Designing a minibinder against tubulin-specific chaperone A

How do you grip a surface covered in charges? The site on tubulin-specific chaperone A from Parachela is helical, with arginines, lysines and glutamates surrounding a scattering of greasy side chains. A binder has to cover the oily patches without stranding charged groups away from water.

The target sequence, which may be one domain of the protein: MADPRLRNLKVKTGVVKRLYREKISYEKELEKERQKLTSMRQKGEDEYRVKKQEEVVQECLMMIPNCKIRLNNSWTDLKTSVEAEPGFSNTEEYQEAKKVLNEVEPNLR

The starting binder, 72 residues long: STSRLYERRAQFLAEDVDEILSYSDSSDPSIKKIMSILKSQVEQLLKYFDSHPGEFSPEFKAFLESLLKRLQ

Folding the sequences together gives this model.
């Protein structure tokens, strides 16, 4: 019923949005865990507890590059699909895809 | 703490798996590439589970294994 190209734009837009939220979630968790580490050091918590928290921060850092790769690939794919379909520029699917591409682009780095 | 981070990552991963498997065009190269990346990430979580006994429930491992099967 719906044009499959518009459906594919909508689904690809959703993938980008979800990966973007995932990346933001890891970055917020990293910030939270770094703040926790700073607090533990200021309170003089024991060396073992501090070392375990350092490991948590490092694990957060390690998750972000994989998410960036997935986000970049999905963003590039959506962008290619949008550029291939200028005839849909008046559709909600296309306009939402363009909005998401623009919102996410500064965070690809 | 650490287990919550990995459980949260697994929940995002499950949402990604659900989304990518809902695509009608499985031959799309970028869908295939995303599926490969998701599979690798589930495998990494399984390795982490196996190397940290007692940090996660057996139900969590079963959840990861089900995701991996869906990506094959």
């Amino acid at each position: 019923m719906a044009d499959p190209r518009l459906r594919n734009l909508k689904v690809k837009t959703g993938v980008v949005k979800r990966l973007y939220r995932e990346k933001i979630s890891y970055e917020k968790e990293l910030e939270k865990e770094r703040q926790k580490l700073t607090s533990m050091r200021q309170k003089g918590e024991d060396e073992y507890r501090v070392k375990k928290q350092e490991e948590v921060v490092q694990e957060c850092l390690m998750m972000i590059p994989n998410c960036k790769i997935r986000l970049n690939n999905s963003w590039t794919d959506l962008k290619t699909s949008v550029e291939a379909e200028p005839g849909f520029s008046n559709t909600e699917e296309y306009q939402e895809a363009k909005k998401v591409l623009n919102e996410v682009e500064p965070n690809l780095r | 703490s650490t287990s919550r981070l990995y459980e949260r990552r697994a929940q995002f991963l499950a949402e990604d798996v659900d989304e990518i498997l809902s695509y009608s065009d499985s031959s799309d190269p970028s869908i295939k590439k995303i599926m490969s990346i998701l599979k690798s990430q589930v495998e990494q979580l399984l390795k982490y589970f196996d190397s940290h006994p007692g940090e996660f429930s057996p139900e969590f491992k079963a959840f990861l294994e089900s995701l991996l099967k869906r990506l094959q």

Every structure and outcome here comes from computer modelling, with nothing measured at the bench. Each design mutates the running best, initially the starting binder, which the model cannot place on the target with confidence.

1. The first design puts methionine in place of Gln44, in the binder's second helix, where no contacts can yet be assigned. Does this strengthen predicted binding? No, it stays roughly where it was. The pose remains uncertain, and Gln44 stays.

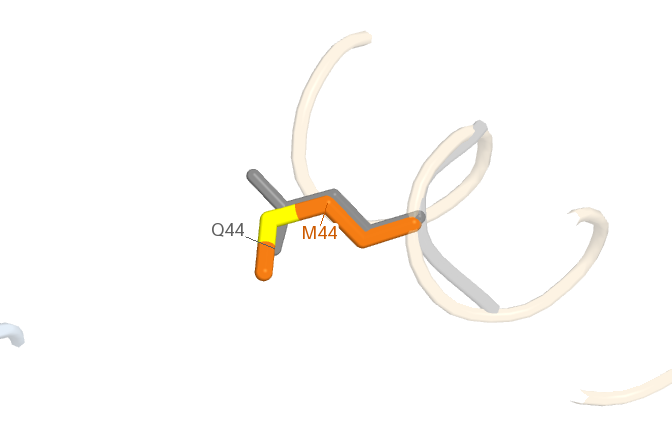
Methionine in place of Gln44, with no target residue near enough to draw; in close-ups the old side chain is gray, the new one orange and target residues blue. Each close-up shows one of several predicted models, with close polar atoms joined by dashes; the text follows the consensus of the predictions, so the two can differ.

2. Next comes histidine in place of Asp28, a binder loop residue whose partners are equally unclear. Would that be a predicted gain or loss? A loss. The mutation removes a negative charge, but without a trustworthy pose, contacts cannot explain the result.

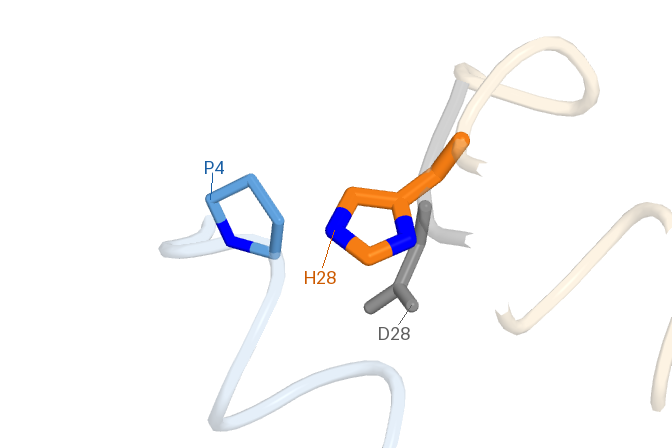
Histidine in place of Asp28, with the target's Pro4.

3. Isoleucine goes in place of Phe12, in the first helix of the still unplaced binder. Is modelled binding stronger or weaker? Weaker. The pose is still unresolved, so it is only a guess that the broad aromatic ring offers something the smaller, branched side chain cannot.

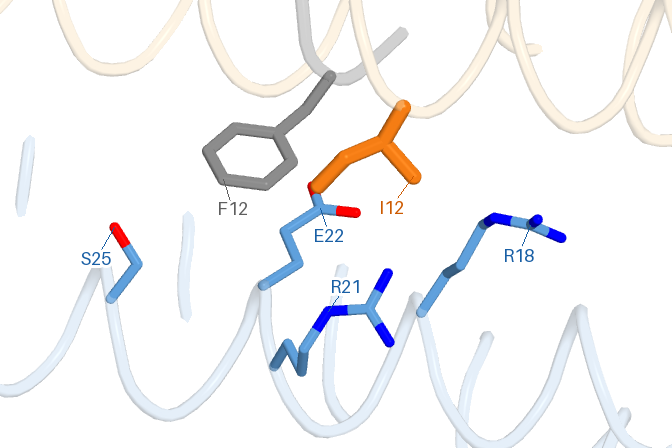
Isoleucine in place of Phe12, with the target's Arg18, Arg21, Glu22 and Ser25.

4. Does serine in place of Ile37, a second-helix residue with no assignable partners, strengthen the predicted hold? Yes, and this becomes the running best. Ser37 makes no consistent contact with the target, so the benefit may be indirect, perhaps through how the binder's helices settle together.

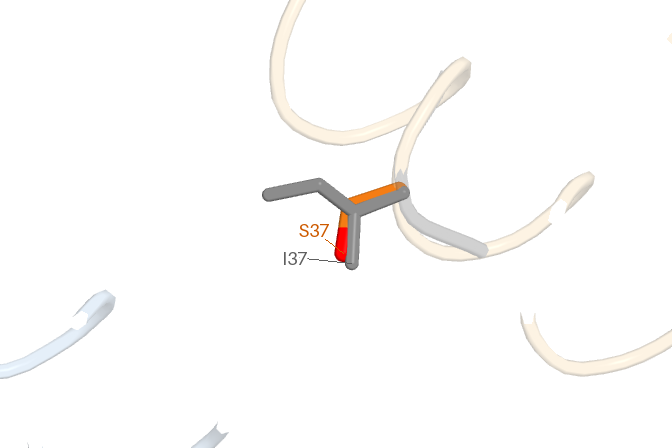
Serine in place of Ile37, with the old binder overlaid on the new pose and no target residue in range.

5. Lys33, also in the second helix, has no regular partner on the target. Would arginine in its place be a computed gain or loss? Neither. Arg33 forms a salt bridge with the target's Asp77 but also approaches its positive Lys12, so attraction and repulsion may cancel. The binder's Ile20 also meets the target's Val11, but the mutation is not kept.

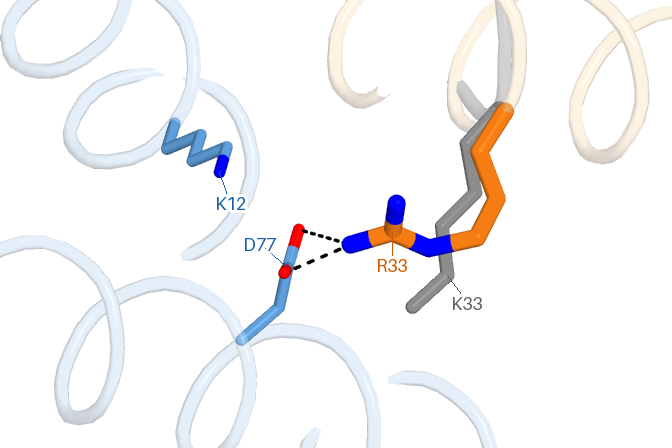
Arginine in place of Lys33, with the target's Lys12 and Asp77.

6. Now try isoleucine in place of Leu13, a first-helix residue with no lasting target contact. Stronger or weaker in the prediction? Much stronger, making this the running best. Ile13 has no lasting contact either, but the binder's Asp16 and Ile20 now rest on the target's Val15 and Val11, respectively, and its Asp25 gains a backbone hydrogen bond with the target's Arg7. The shifted branch point may seat the helix better.

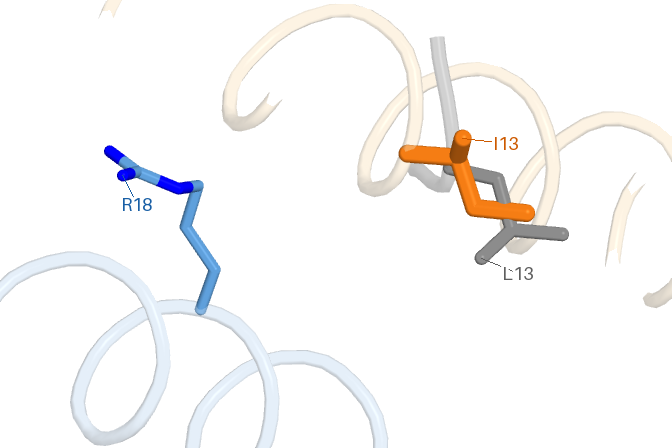
Isoleucine in place of Leu13, with the target's Arg18.

7. Tyr23, at the end of the binder's first helix, leans on the target's Arg7 and Val11. Does aspartate in its place tighten predicted binding? No, little changes. Asp23 keeps the Arg7 contact and gives up Val11, suggesting that the ring is dispensable. Tyr23 stays.

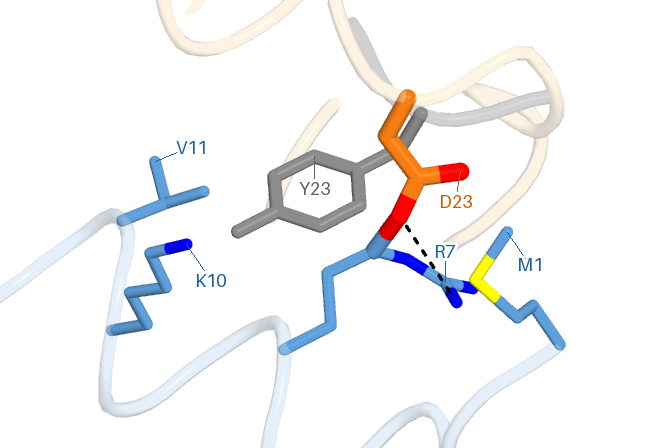
Aspartate in place of Tyr23, with the target's Met1, Arg7, Lys10 and Val11.

8. This design combines lysine in place of Leu5, tryptophan in place of Tyr23 and phenylalanine in place of Ser26. Leu5, in the first helix, nestles against the target's Tyr26, Glu29, Cys60 and Met63; Tyr23 touches Arg7 and Val11; the loop residue Ser26 has no firm partner. A predicted gain or loss? A large loss. Lys5 forms a salt bridge with Glu29 but leaves Tyr26, while the binder's Arg4 loses its own bridge to Glu29. Trp23 retains only Arg7, and Phe26 finds no partner. A charge in a greasy patch is a plausible culprit, though the mutations cannot be separated.

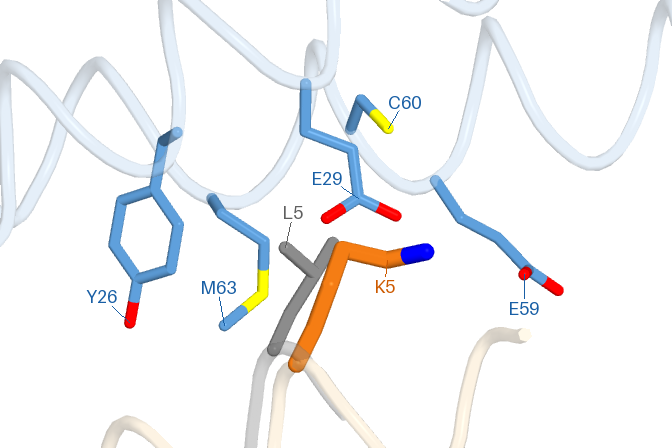
Lysine in place of Leu5, with the target's Tyr26, Glu29, Glu59, Cys60 and Met63.

9. Thr2, at the start of the first helix, touches the target's Val56 and Glu59 and hydrogen-bonds to the latter. With methionine in its place, is modelled binding stronger or weaker? Stronger, and this is the new running best. Met2 lies against Glu59 and Met63, while the binder's Ser1 gains a backbone hydrogen bond and its Arg4 a salt bridge, both with Glu59. The long, flexible side chain may help settle this end of the helix.

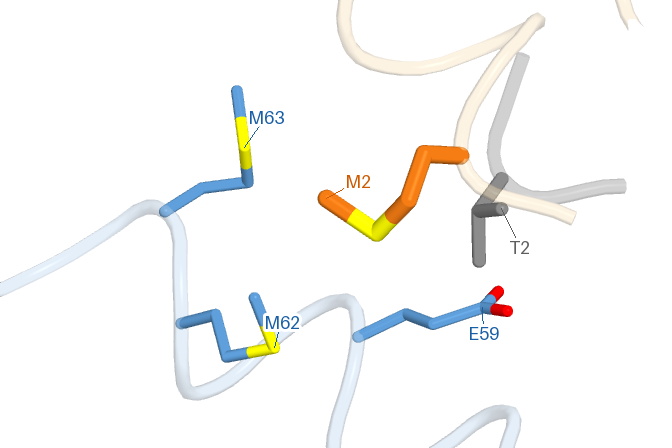
Methionine in place of Thr2, with the old binder overlaid on the new pose and the target's Glu59, Met62 and Met63.

10. Does lysine in place of Leu38, a second-helix residue without a steady partner, improve the computed hold? No, it is about level. Lys38 just grazes the target's Val15. The binder's Glu15 gains a salt bridge with the target's Arg18, and Ser37 a hydrogen bond with its Arg70, yet these bring no clear benefit. Leu38 stays.

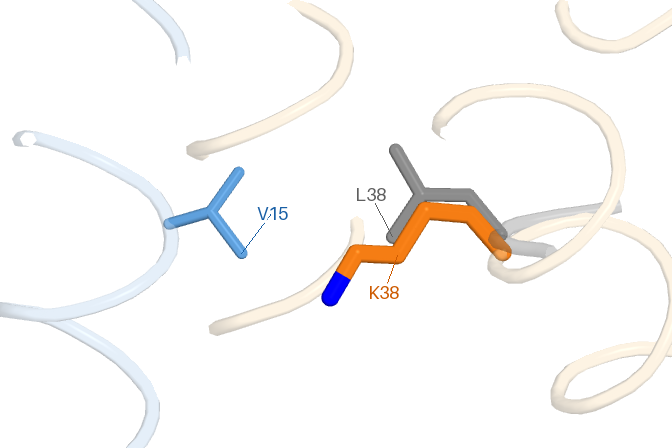
Lysine in place of Leu38, with the target's Val15.

11. Glu7 sits in the binder's first helix without engaging the target. Would glutamine in its place be a predicted gain or loss? Neither. Gln7 is just as uninvolved, so this charge probably matters little, and the running best stands.

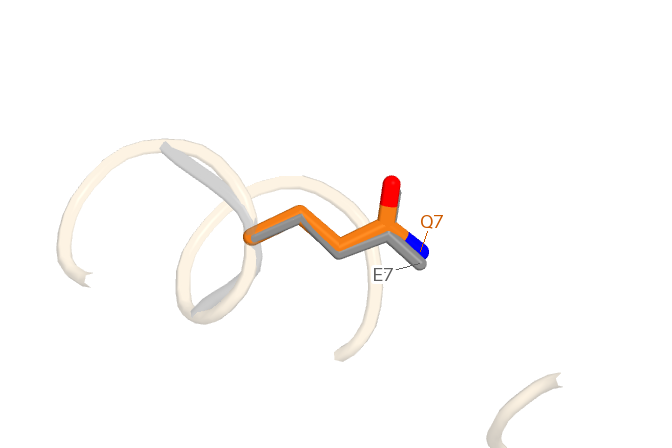
Glutamine in place of Glu7, with no target residue close enough to show.

12. Threonine goes in place of Phe56, a binder loop residue that makes no regular target contact. Stronger or weaker, as modelled? About equal. Thr56 also stays off the target, which likely explains why losing the ring goes unnoticed. The mutation is dropped.

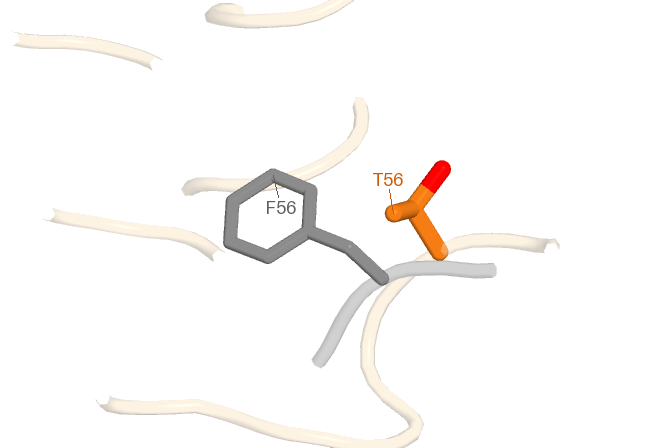
Threonine in place of Phe56, with no target residue in range.

13. Here glutamine goes in place of both Leu5 and Tyr23, and glutamate in place of Gln41. Leu5 touches the target's Tyr26, Glu59 and Met63, Tyr23 its Arg7 and Val11, and Gln41, in the second helix, hydrogen-bonds to its Arg70. Does this strengthen predicted binding? No, it gets far weaker. Gln5 keeps Tyr26 and meets Glu29 but leaves Glu59 and Met63, and the binder's Arg4 and Arg8 lose salt bridges. Gln23 makes a backbone hydrogen bond with Arg7. Glu41 pairs with Arg18 and Arg70 but nears the negative Glu22. Suspicion again falls on a polar replacement for Leu5, without proof.

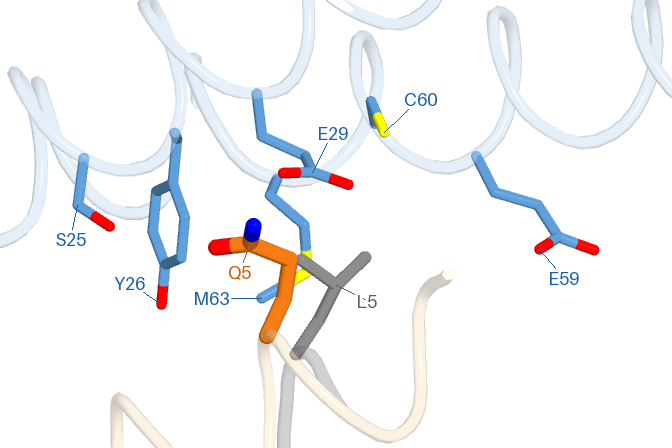
Glutamine in place of Leu5, with the target's Ser25, Tyr26, Glu29, Glu59, Cys60 and Met63.

14. Arg9, in the binder's first helix, forms a salt bridge with the target's Glu22 while sitting close to its positive Arg70. Would glutamine in its place be a computed gain or loss? Neither. Gln9 rests on Met63 instead, and shedding the repulsion may offset losing the bridge. Arg9 stays.

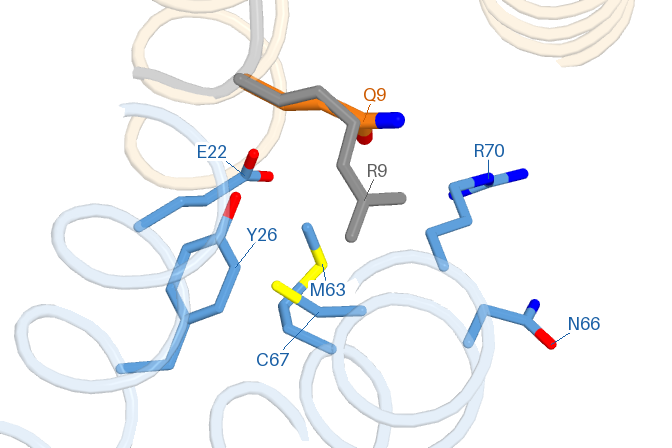
Glutamine in place of Arg9, with target residues including Glu22, Met63 and Arg70.

15. Take leucine in place of Met2, alanine in place of Ser24 and glutamate in place of Gln44. Met2 lies on the target's Glu59 and Met63, the loop residue Ser24 has no stable partner, and Gln44 brushes its Arg70. Is predicted binding stronger or weaker? Weaker. Leu2 trades Met63 for Val56 and Cys60, and the binder's Ser1, Arg4 and Leu5 lose their hold on Glu59. Ala24 reaches Val11, while Glu44 has no firm contact. The disturbed helix tip may be responsible, but no mutation is isolated.

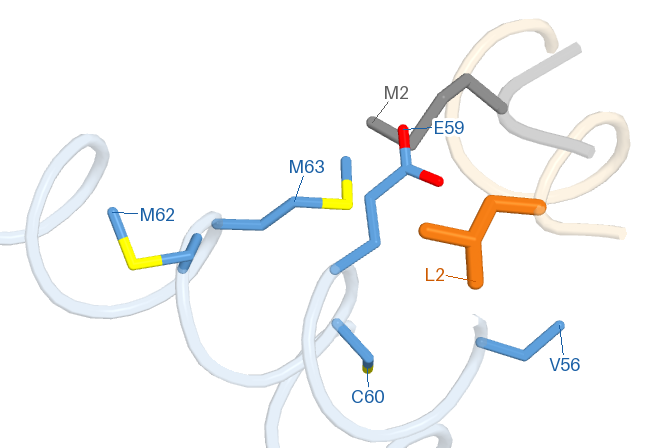
Leucine in place of Met2, with target residues including Val56, Glu59, Cys60 and Met63.

16. Asp16, in the binder's first helix, touches the target's Val15 and forms a salt bridge with its Arg18. Does glutamate in its place strengthen the modelled grip? No, it weakens sharply. Glu16 touches both residues but loses the bridge, and farther away the binder's Ser1 and Arg4 let go of Glu59. The extra methylene probably misplaces the charge and nudges the whole helix.

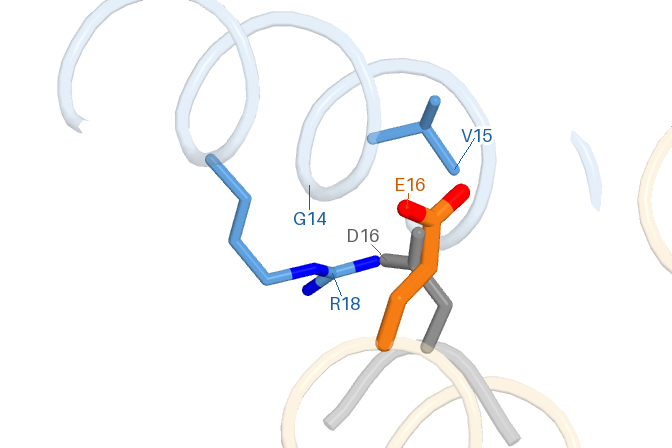
Glutamate in place of Asp16, with the target's Gly14, Val15 and Arg18.

17. This design has alanine in place of Ser24, lysine in place of Leu38 and glutamate in place of the second helix's Lys47. None of the old residues consistently touches the target. A predicted gain or loss? A gain, and all three enter the running best. Ala24 sits on the target's Val11, Lys38 skims its Val15 and Leu19, and Glu47 has no partner. The binder's Glu15 also pairs with Arg18, and its Glu19 meets Val11. Better coverage of that valine may help, but Lys38 alone made little difference and Ala24 also appeared in a weaker design, so the credit is shared.

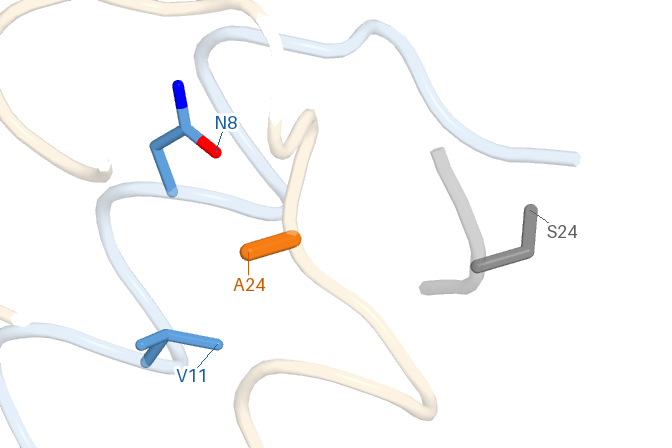
Alanine in place of Ser24, with the old binder overlaid on the new pose and the target's Asn8 and Val11.

18. Alanine goes in place of Ser3, valine in place of Leu21 and aspartate in place of Tyr23, all in the first helix. Only Tyr23 engages the target, touching Lys10 and making a backbone hydrogen bond with Arg7. Stronger or weaker in the prediction? About equal. Asp23 keeps that bond and forms a salt bridge with Lys10, perhaps a fair exchange for the ring. Ala3 and Val21 stay off the target, and none is kept.

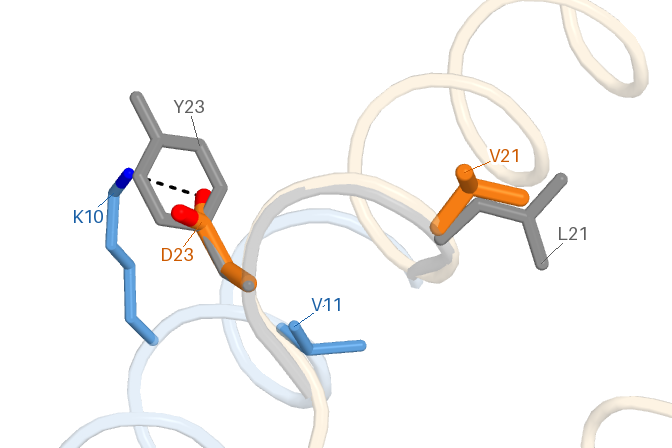
Aspartate in place of Tyr23 and valine in place of Leu21, with the target's Lys10 and Val11.

The best overall is design 17, carrying Met2, Ile13, Ala24, Ser37, Lys38 and Glu47. It has a confidently modelled interface and is predicted to bind far better than the start.

Its sequence: SMSRLYERRAQFIAEDVDEILSYADSSDPSIKKIMSSKKSQVEQLLEYFDSHPGEFSPEFKAFLESLLKRLQ

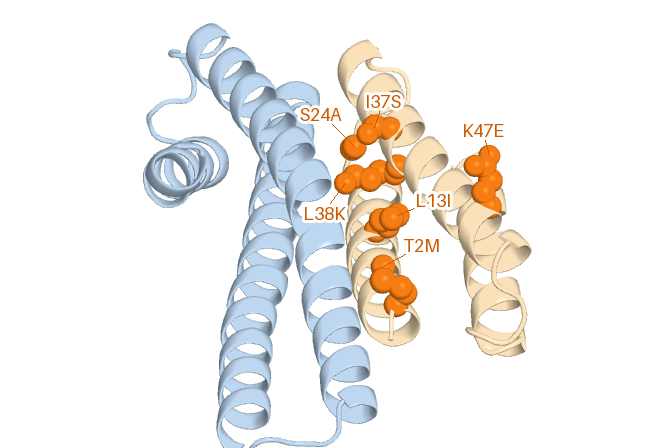
The whole complex, with the target pale blue, the binder pale orange and side chains that differ from the start as orange spheres.

So what does this target want? The predictions favor an interface carried mainly by the binder's first helix. At one end, they favor greasy side chains: Met2 against the target's Glu59, and Leu5 against its Tyr26 and Met63, with the binder's Arg4 and Arg8 pairing with the neighboring Glu29. In the middle, the aromatic Phe12 lies across the target's Arg18, Arg21 and Glu22, and the short, acidic Asp16 joins Glu15 and Glu19 in pairing with Arg18. At the far end, the nonpolar Ile20 and Ala24 cover the target's Val11. Ile13 and Ser37 are favored too, apparently for indirect reasons.

Binder positions 9 and 23 tolerate the alternatives tried singly. The predictions argue against lengthening Asp16 and, less firmly, against a polar residue at position 5 or replacing Phe12 or Asp28. They also suggest that a new salt bridge is worth little if it brings like charges together.